Designing a minibinder against a Pedomonas invasion associated locus B family protein

The starting design is a 63-residue minibinder with two helices: QKSASEENLELFYEMLSSFQKKFIKRLQKAAADDDDDDDEFEYILMQLEQMEEFFQSLLEALQ

Its target is an invasion associated locus B family protein from Pedomonas: MPHFRALFAPPAPNMVALGLTACALLMAAPTAKAKEAIGAYGDWAAFRDEAEGKCYIVSPPSQTRASARNIRRGAAALSVGVWPGKKIDGQVYAEVGFNMDAGKPVTLKVGSRSFTLLPDGESAWAENGGADETIVGALRRGSTAEVSSTSTRGTQVTDRYSLKGFSAALDAARRACSGKNGAKNGG

Predicted structure:
Amino acid sequence: MPHFRALFAPPAPNMVALGLTACALLMAAPTAKAKEAIGAYGDWAAFRDEAEGKCYIVSPPSQTRASARNIRRGAAALSVGVWPGKKIDGQVYAEVGFNMDAGKPVTLKVGSRSFTLLPDGESAWAENGGADETIVGALRRGSTAEVSSTSTRGTQVTDRYSLKGFSAALDAARRACSGKNGAKNGG
Amino acid sequence: QKSASEENLELFYEMLSSFQKKFIKRLQKAAADDDDDDDEFEYILMQLEQMEEFFQSLLEALQ
Repeated sequence: MPHFRALFAPPAPNMVALGLTACALLMAAPTAKAKEAIGAYGDWAAFRDEAEGKCYIVSPPSQTRASARNIRRGAAALSVGVWPGKKIDGQVYAEVGFNMDAGKPVTLKVGSRSFTLLPDGESAWAENGGADETIVGALRRGSTAEVSSTSTRGTQVTDRYSLKGFSAALDAARRACSGKNGAKNGG
Repeated sequence: QKSASEENLELFYEMLSSFQKKFIKRLQKAAADDDDDDDEFEYILMQLEQMEEFFQSLLEALQ
């Protein structure tokens, strides 16, 4: 349902009439075992999934560029997961919304830094925990990130993400799932 | 004295506003450039649809 369309479609004077509609607030009852939002932090949201014992932060792309204009894709996102029961305190992954060509690189760029992600279907992951830690460090210090990937049809797609609020969101997720006071990494 | 729920909604609307500004700027550019208006609008509207799903899911999770 296109309820949110009104939030993103302000009137353009003398252009194709974009319908203005009020923000559609759905009064859906929260499910106790589904994920729960911890909050929004700049351009990042933090969630708790108590059933799986994890938290994660997520941001949608602020811009996408593609080598073909009419690509069809599912939702894209950049995420960092926190799984205290698995001793994972920052697992980086990207969702691209299409099946990726496993023979092509997936690149995460943050400023002048470039990192390789390993594609697996529609998701791409850092190679290991050391890579996760290095990438998270770069993300905390950067302003934007770009994920570049190639579909099984050869379409090259670059999604851009704002990192505004990344650190605050990650800190909130770590506090919620690790049971920490949130100031653990004061240095 | 704001509750945590009120703070979360305010921060949600700040995030939504941030993304709305980016998309409005792209729409205004597409309107000013007559070369590819239809194709650019369709591309932007597809991205807006994906954003609508994300923010709707976030709002539901904050309730």

In the first helix, binder Met15 and Phe19 lie on the target around Asp43, which forms a salt bridge with binder Lys22. The second helix runs from target Thr64 and Ile71, past Pro60 and Val58, to Phe47 and Ala37. All structures and binding effects here are computed predictions, not laboratory findings. Each step mutates the best design so far, called the parent sequence.

Step 1. F55Y, in the second helix, underperforms in silico. Binder Phe55 has no steady target contact, yet with tyrosine the model finds no reliable pose. The added hydroxyl may be awkward in a nonpolar setting, but the contacts offer no explanation.

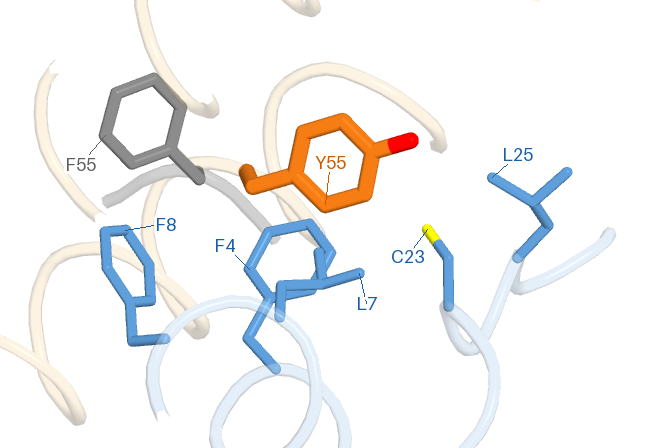
F55Y overlaid on the earlier pose near target Phe4, Leu7 and Phe8, with the old side chain gray, the new one orange and target residues blue. These views use one predicted model apiece and draw its polar contacts as dashes; the text counts only contacts that most of the models share.

Step 2. With E60L, predicted binding is reduced. Binder Glu60, in the second helix, makes no lasting target contact, and the leucine variant has no dependable placement. Trading an exposed charge for a hydrophobic group might affect the binder itself.

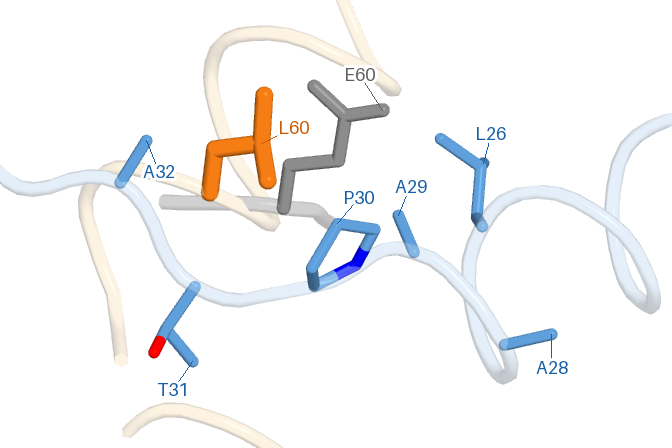
E60L with target Leu26, Pro30 and Thr31.

Step 3. F12I and Y43F together strongly outperform the parent sequence in silico. Binder residue 12 only grazes the target in either form. Binder Tyr43 rests on target Thr64, whereas Phe43 also reaches Arg69 and Ile71, whose hydrocarbon portions may suit a ring without a hydroxyl. The pose shifts: binder Asn8 gains a hydrogen bond to the target Ala37 backbone, while binder Ala61 loses its own. Neither mutation can be credited alone, and both are carried forward.

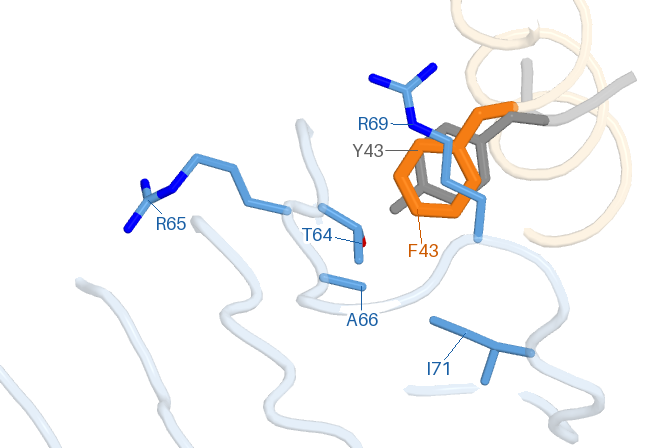
Y43F with target Thr64, Arg69 and Ile71.

Step 4. Q50N is expected to reduce affinity sharply. Binder Gln50, in the second helix, lies against target Arg73, and the asparagine variant does not dock convincingly. The same amide on a shorter side chain probably lacks the reach, and asparagine is also a poorer helix former.

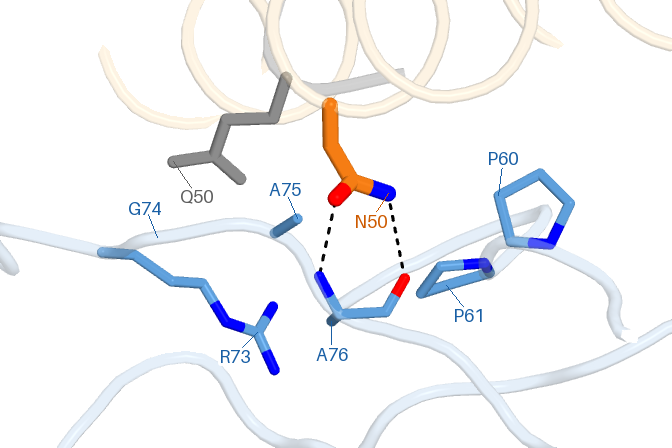
Q50N with target Arg73, Gly74 and Ala75.

Step 5. A61K with L62F, near the binder's C-terminus, is less likely to bind, by the model. Binder Ala61 shares a backbone hydrogen bond with target Lys35; Lys61 still touches that residue but loses the bond as the pose moves. Binder Leu62 contacts target Glu36, Ala37 and Phe47, while Phe62 keeps only Ala37. Charge repulsion, excess bulk or both could be responsible.

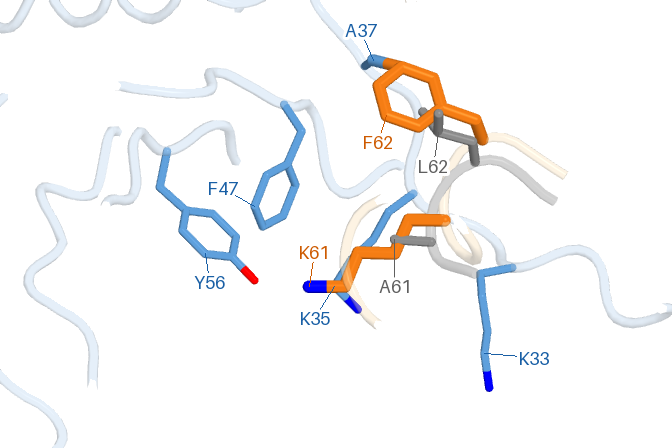
A61K and L62F with target Lys35, Ala37 and Phe47, the old binder overlaid on the new pose.

Step 6. F23G underperforms badly in silico. Binder Phe23 sits against target Ser62, and with glycine no credible pose emerges. Removing the ring probably costs that packing and loosens the first helix as well.

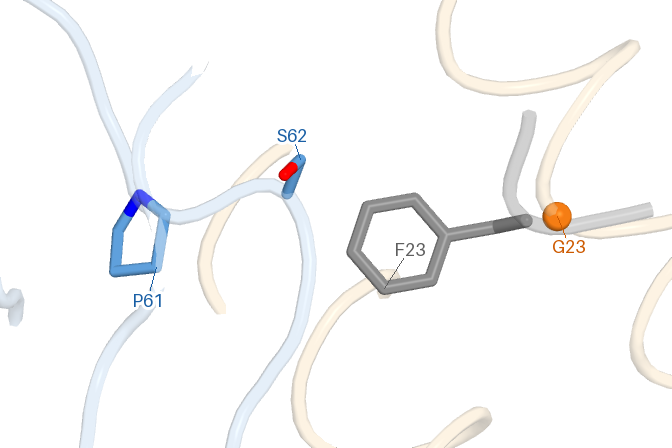
F23G overlaid on the earlier pose beside target Pro61 and Ser62.

Step 7. For L62V, predicted binding is improved. Binder Val62 gives up leucine's contacts with target Glu36 and Ala37 but keeps Phe47. Elsewhere, binder Asn8, Ile12 and Leu58 gain packing against target Ile38, Phe47 and Val58, respectively. The smaller side chain seems to let both helices settle closer. This variant becomes the parent sequence.

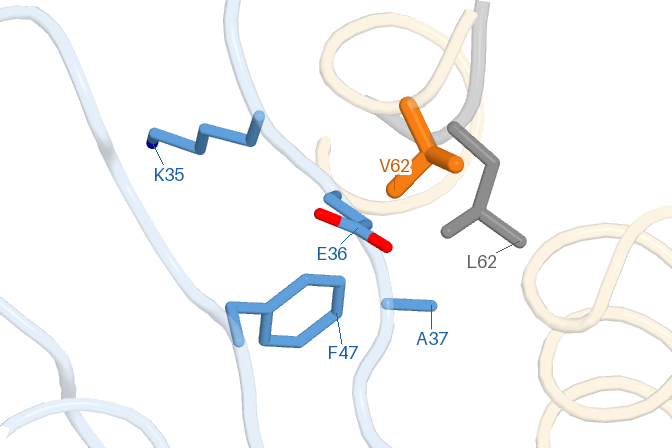
L62V with target Glu36, Ala37 and Phe47.

Step 8. L58K makes the design far less likely to bind, by the model. Binder Leu58 lies on target Phe47 and Val58, and the lysine variant has no reliable pose. Placing a charge on this hydrophobic patch probably strips it of water without supplying a partner.

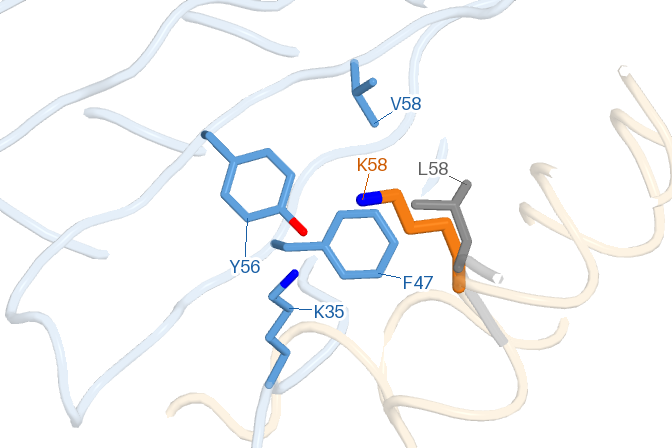
L58K overlaid on the earlier pose near target Phe47, Tyr56 and Val58.

Step 9. Combining F19Y and V62L greatly reduces predicted binding. Binder Tyr19 retains phenylalanine's contacts with target Asp43, Pro60 and Ser62 and adds a hydrogen bond to Ser59. Binder Leu62 spreads onto target Lys35 and Ala37, while binder Asn8 loses target Ile38 and binder Leu58 loses target Val58. Undoing step 7 likely explains part of the decline, and the new hydrogen bond does not rescue it.

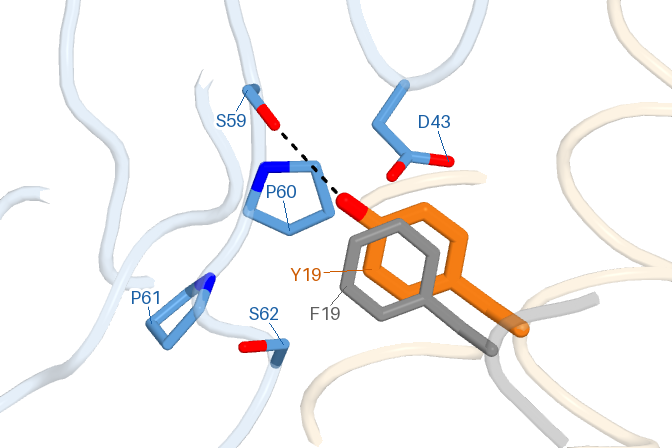
F19Y with target Asp43, Ser59, Pro60 and Ser62.

Step 10. N8Q, Q56Y, E60G and Q63E together fall far below the parent sequence in silico. Binder Asn8 hydrogen bonds to the backbone of target Ala37 and Ile38; the longer Gln8 keeps only the Ile38 bond. Binder residue 63 loses its backbone hydrogen bond to target Lys33 and merely brushes Ala34 and Lys35. Binder positions 56 and 60 have no steady contact before or after, though glycine may weaken the helix. The effects cannot be separated.

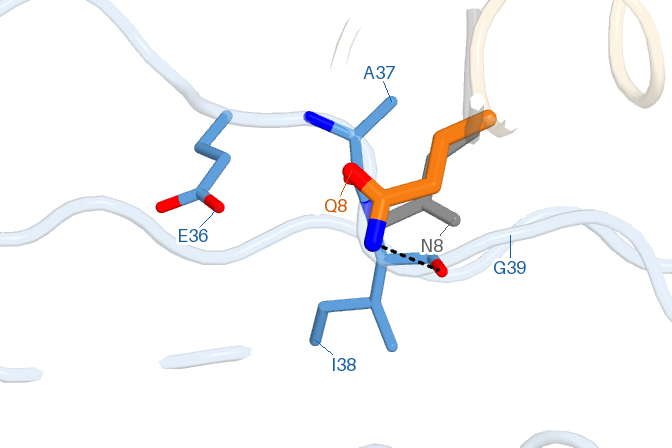
N8Q with target Ala37, Ile38 and Gly39.

Step 11. E40V is expected to reduce affinity substantially. Binder Glu40, early in the second helix, forms a salt bridge with target Arg69, whereas valine makes no steady contact. The pose shifts and binder Asp39 takes over the bridge, but binder Phe43 loses Arg69, and packing on target Ile38 and Val58 disappears. The charge pair's position may therefore help align the whole binder.

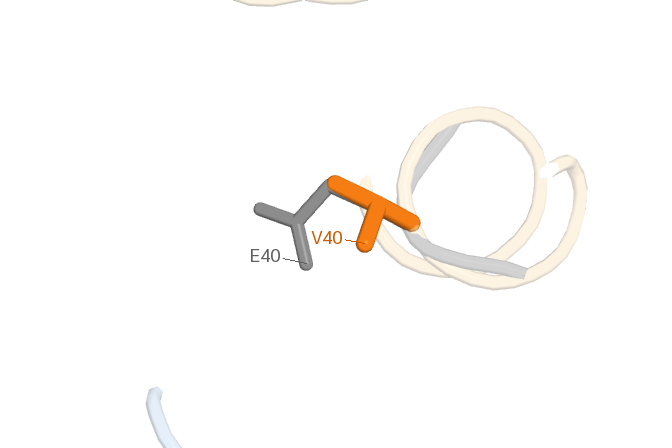
E40V, with the old binder overlaid on the new pose and no target residue close enough to draw.

Step 12. With M15W, predicted binding is much reduced. Binder Met15 fits against target Ala40, Asp43, Trp44 and Ala45. Tryptophan keeps these, reaches Val58 and Pro60, and hydrogen bonds to the Asp43 backbone, but binder Leu58 loses target Val58. The rigid ring may crowd a site that flexible methionine fills comfortably, so more contacts need not mean a better fit.

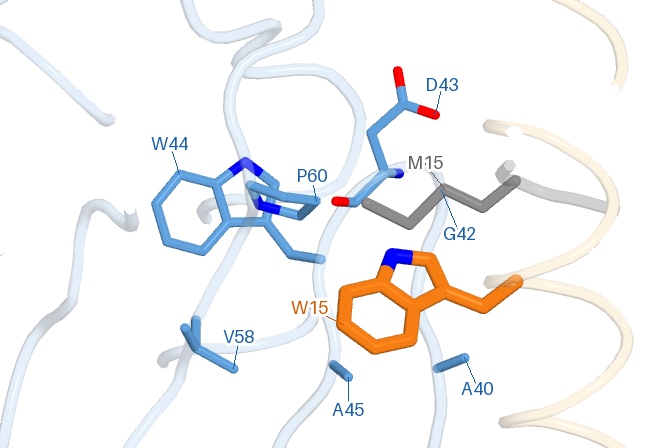
M15W with target Asp43, Trp44, Ala45, Val58 and Pro60.

Step 13. N8S with Q56E leaves predicted binding essentially unchanged. Binder Ser8 covers less surface than asparagine but preserves the hydrogen bonds to the target Ala37 and Ile38 backbone, which may be what matters here. Binder residue 56 still has no steady contact, and binder Leu58 slips off target Val58. The parent sequence is retained.

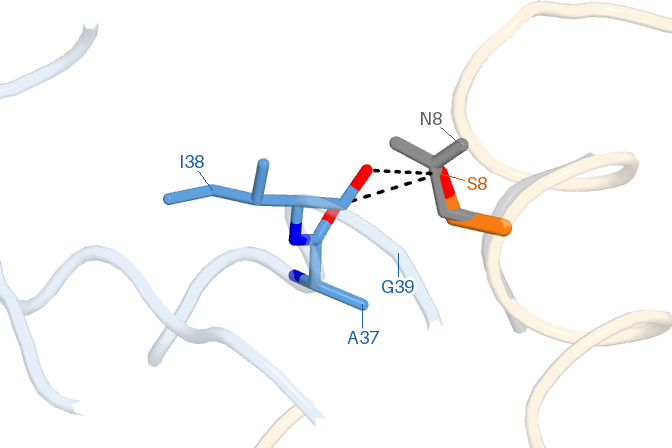
N8S with target Ala37, Ile38 and Gly39.

Step 14. Q47L underperforms markedly in silico. Binder Gln47, in the second helix, touches target Thr64 and hydrogen bonds to its backbone. Leucine is similar in size but cannot make that bond, which may be why no trustworthy pose is found.

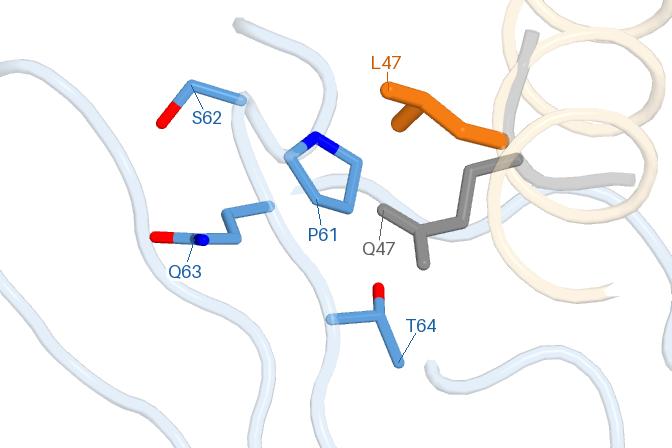
Q47L overlaid on the earlier pose near target Ser62, Gln63 and Thr64.

Step 15. F23Y, R26Q, F41Y and A61E together are expected to enhance affinity. Binder Tyr23 exchanges packing on target Ser62 for a hydrogen bond to the Pro61 backbone. Binder Gln26 keeps arginine's bond to the target Ser62 backbone but leaves Gln63, and binder residue 41 remains without steady contact. Binder Glu61 keeps its backbone bond to target Lys35 and adds a salt bridge, a complementary pairing where step 5 put like charges together. Binder Asp37 also pairs with target Arg69, and binder Gln47 moves its hydrogen bond from target Thr64 to Arg73. The gain belongs to the group, and all are carried forward.

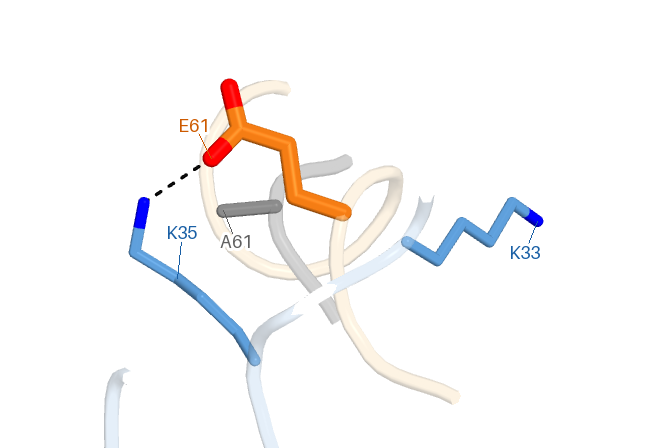
A61E with target Lys33 and Lys35.

Step 16. By the model, F55L is much less likely to bind. Binder Phe55 now lies on target Val58 and Pro60, and the leucine variant finds no convincing pose. Since tyrosine also underperforms in step 1, this position seems to favor a ring that is both large and nonpolar.

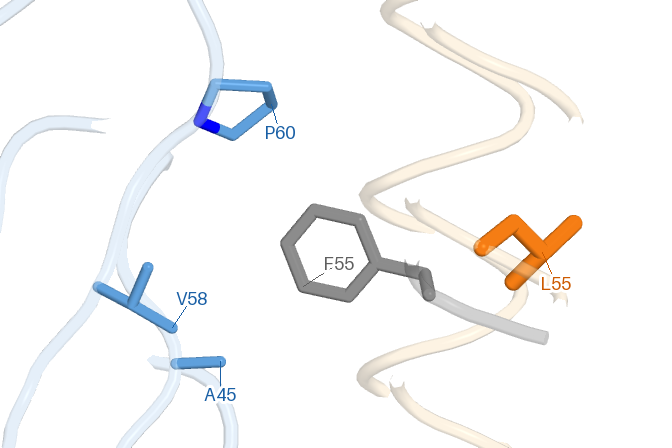
F55L with target Ala45, Val58 and Pro60.

The best design overall comes from step 15 and carries F12I, F23Y, R26Q, F41Y, Y43F, A61E and L62V. It far outperforms the starting design in silico, with a confidently predicted interface: QKSASEENLELIYEMLSSFQKKYIKQLQKAAADDDDDDDEYEFILMQLEQMEEFFQSLLEEVQ

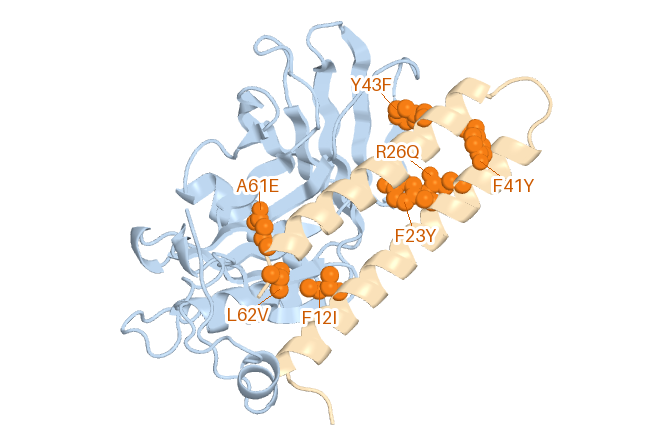
The final complex, with the target pale blue, the binder pale orange and side chains that differ from the start as orange spheres.

For this target, the predictions favor a closely fitted hydrophobic center. Binder Met15 and Phe19 cover the surface around target Asp43, binder Phe55 and Leu58 cover target Pro60, Val58 and Phe47, and a compact Val62 suits the edge. Binder Phe43, introduced alongside Ile12, lies on target Thr64, Arg69 and Ile71.

Around this center, the predictions favor polar groups with the right reach: asparagine or serine at binder position 8 for the target Ala37 and Ile38 backbone, and glutamines at binder positions 47 and 50 near target Arg73. Acidic binder residues suit the basic rim, with Glu40 by target Arg69 and, on the evidence of grouped mutations, Glu61 by target Lys35. The predictions argue against a positive charge at binder position 58, extra bulk at 15 or 62, glycine at 23, a shorter amide at 50, tyrosine or leucine at 55, and hydrophobic replacements at 40, 47 or 60.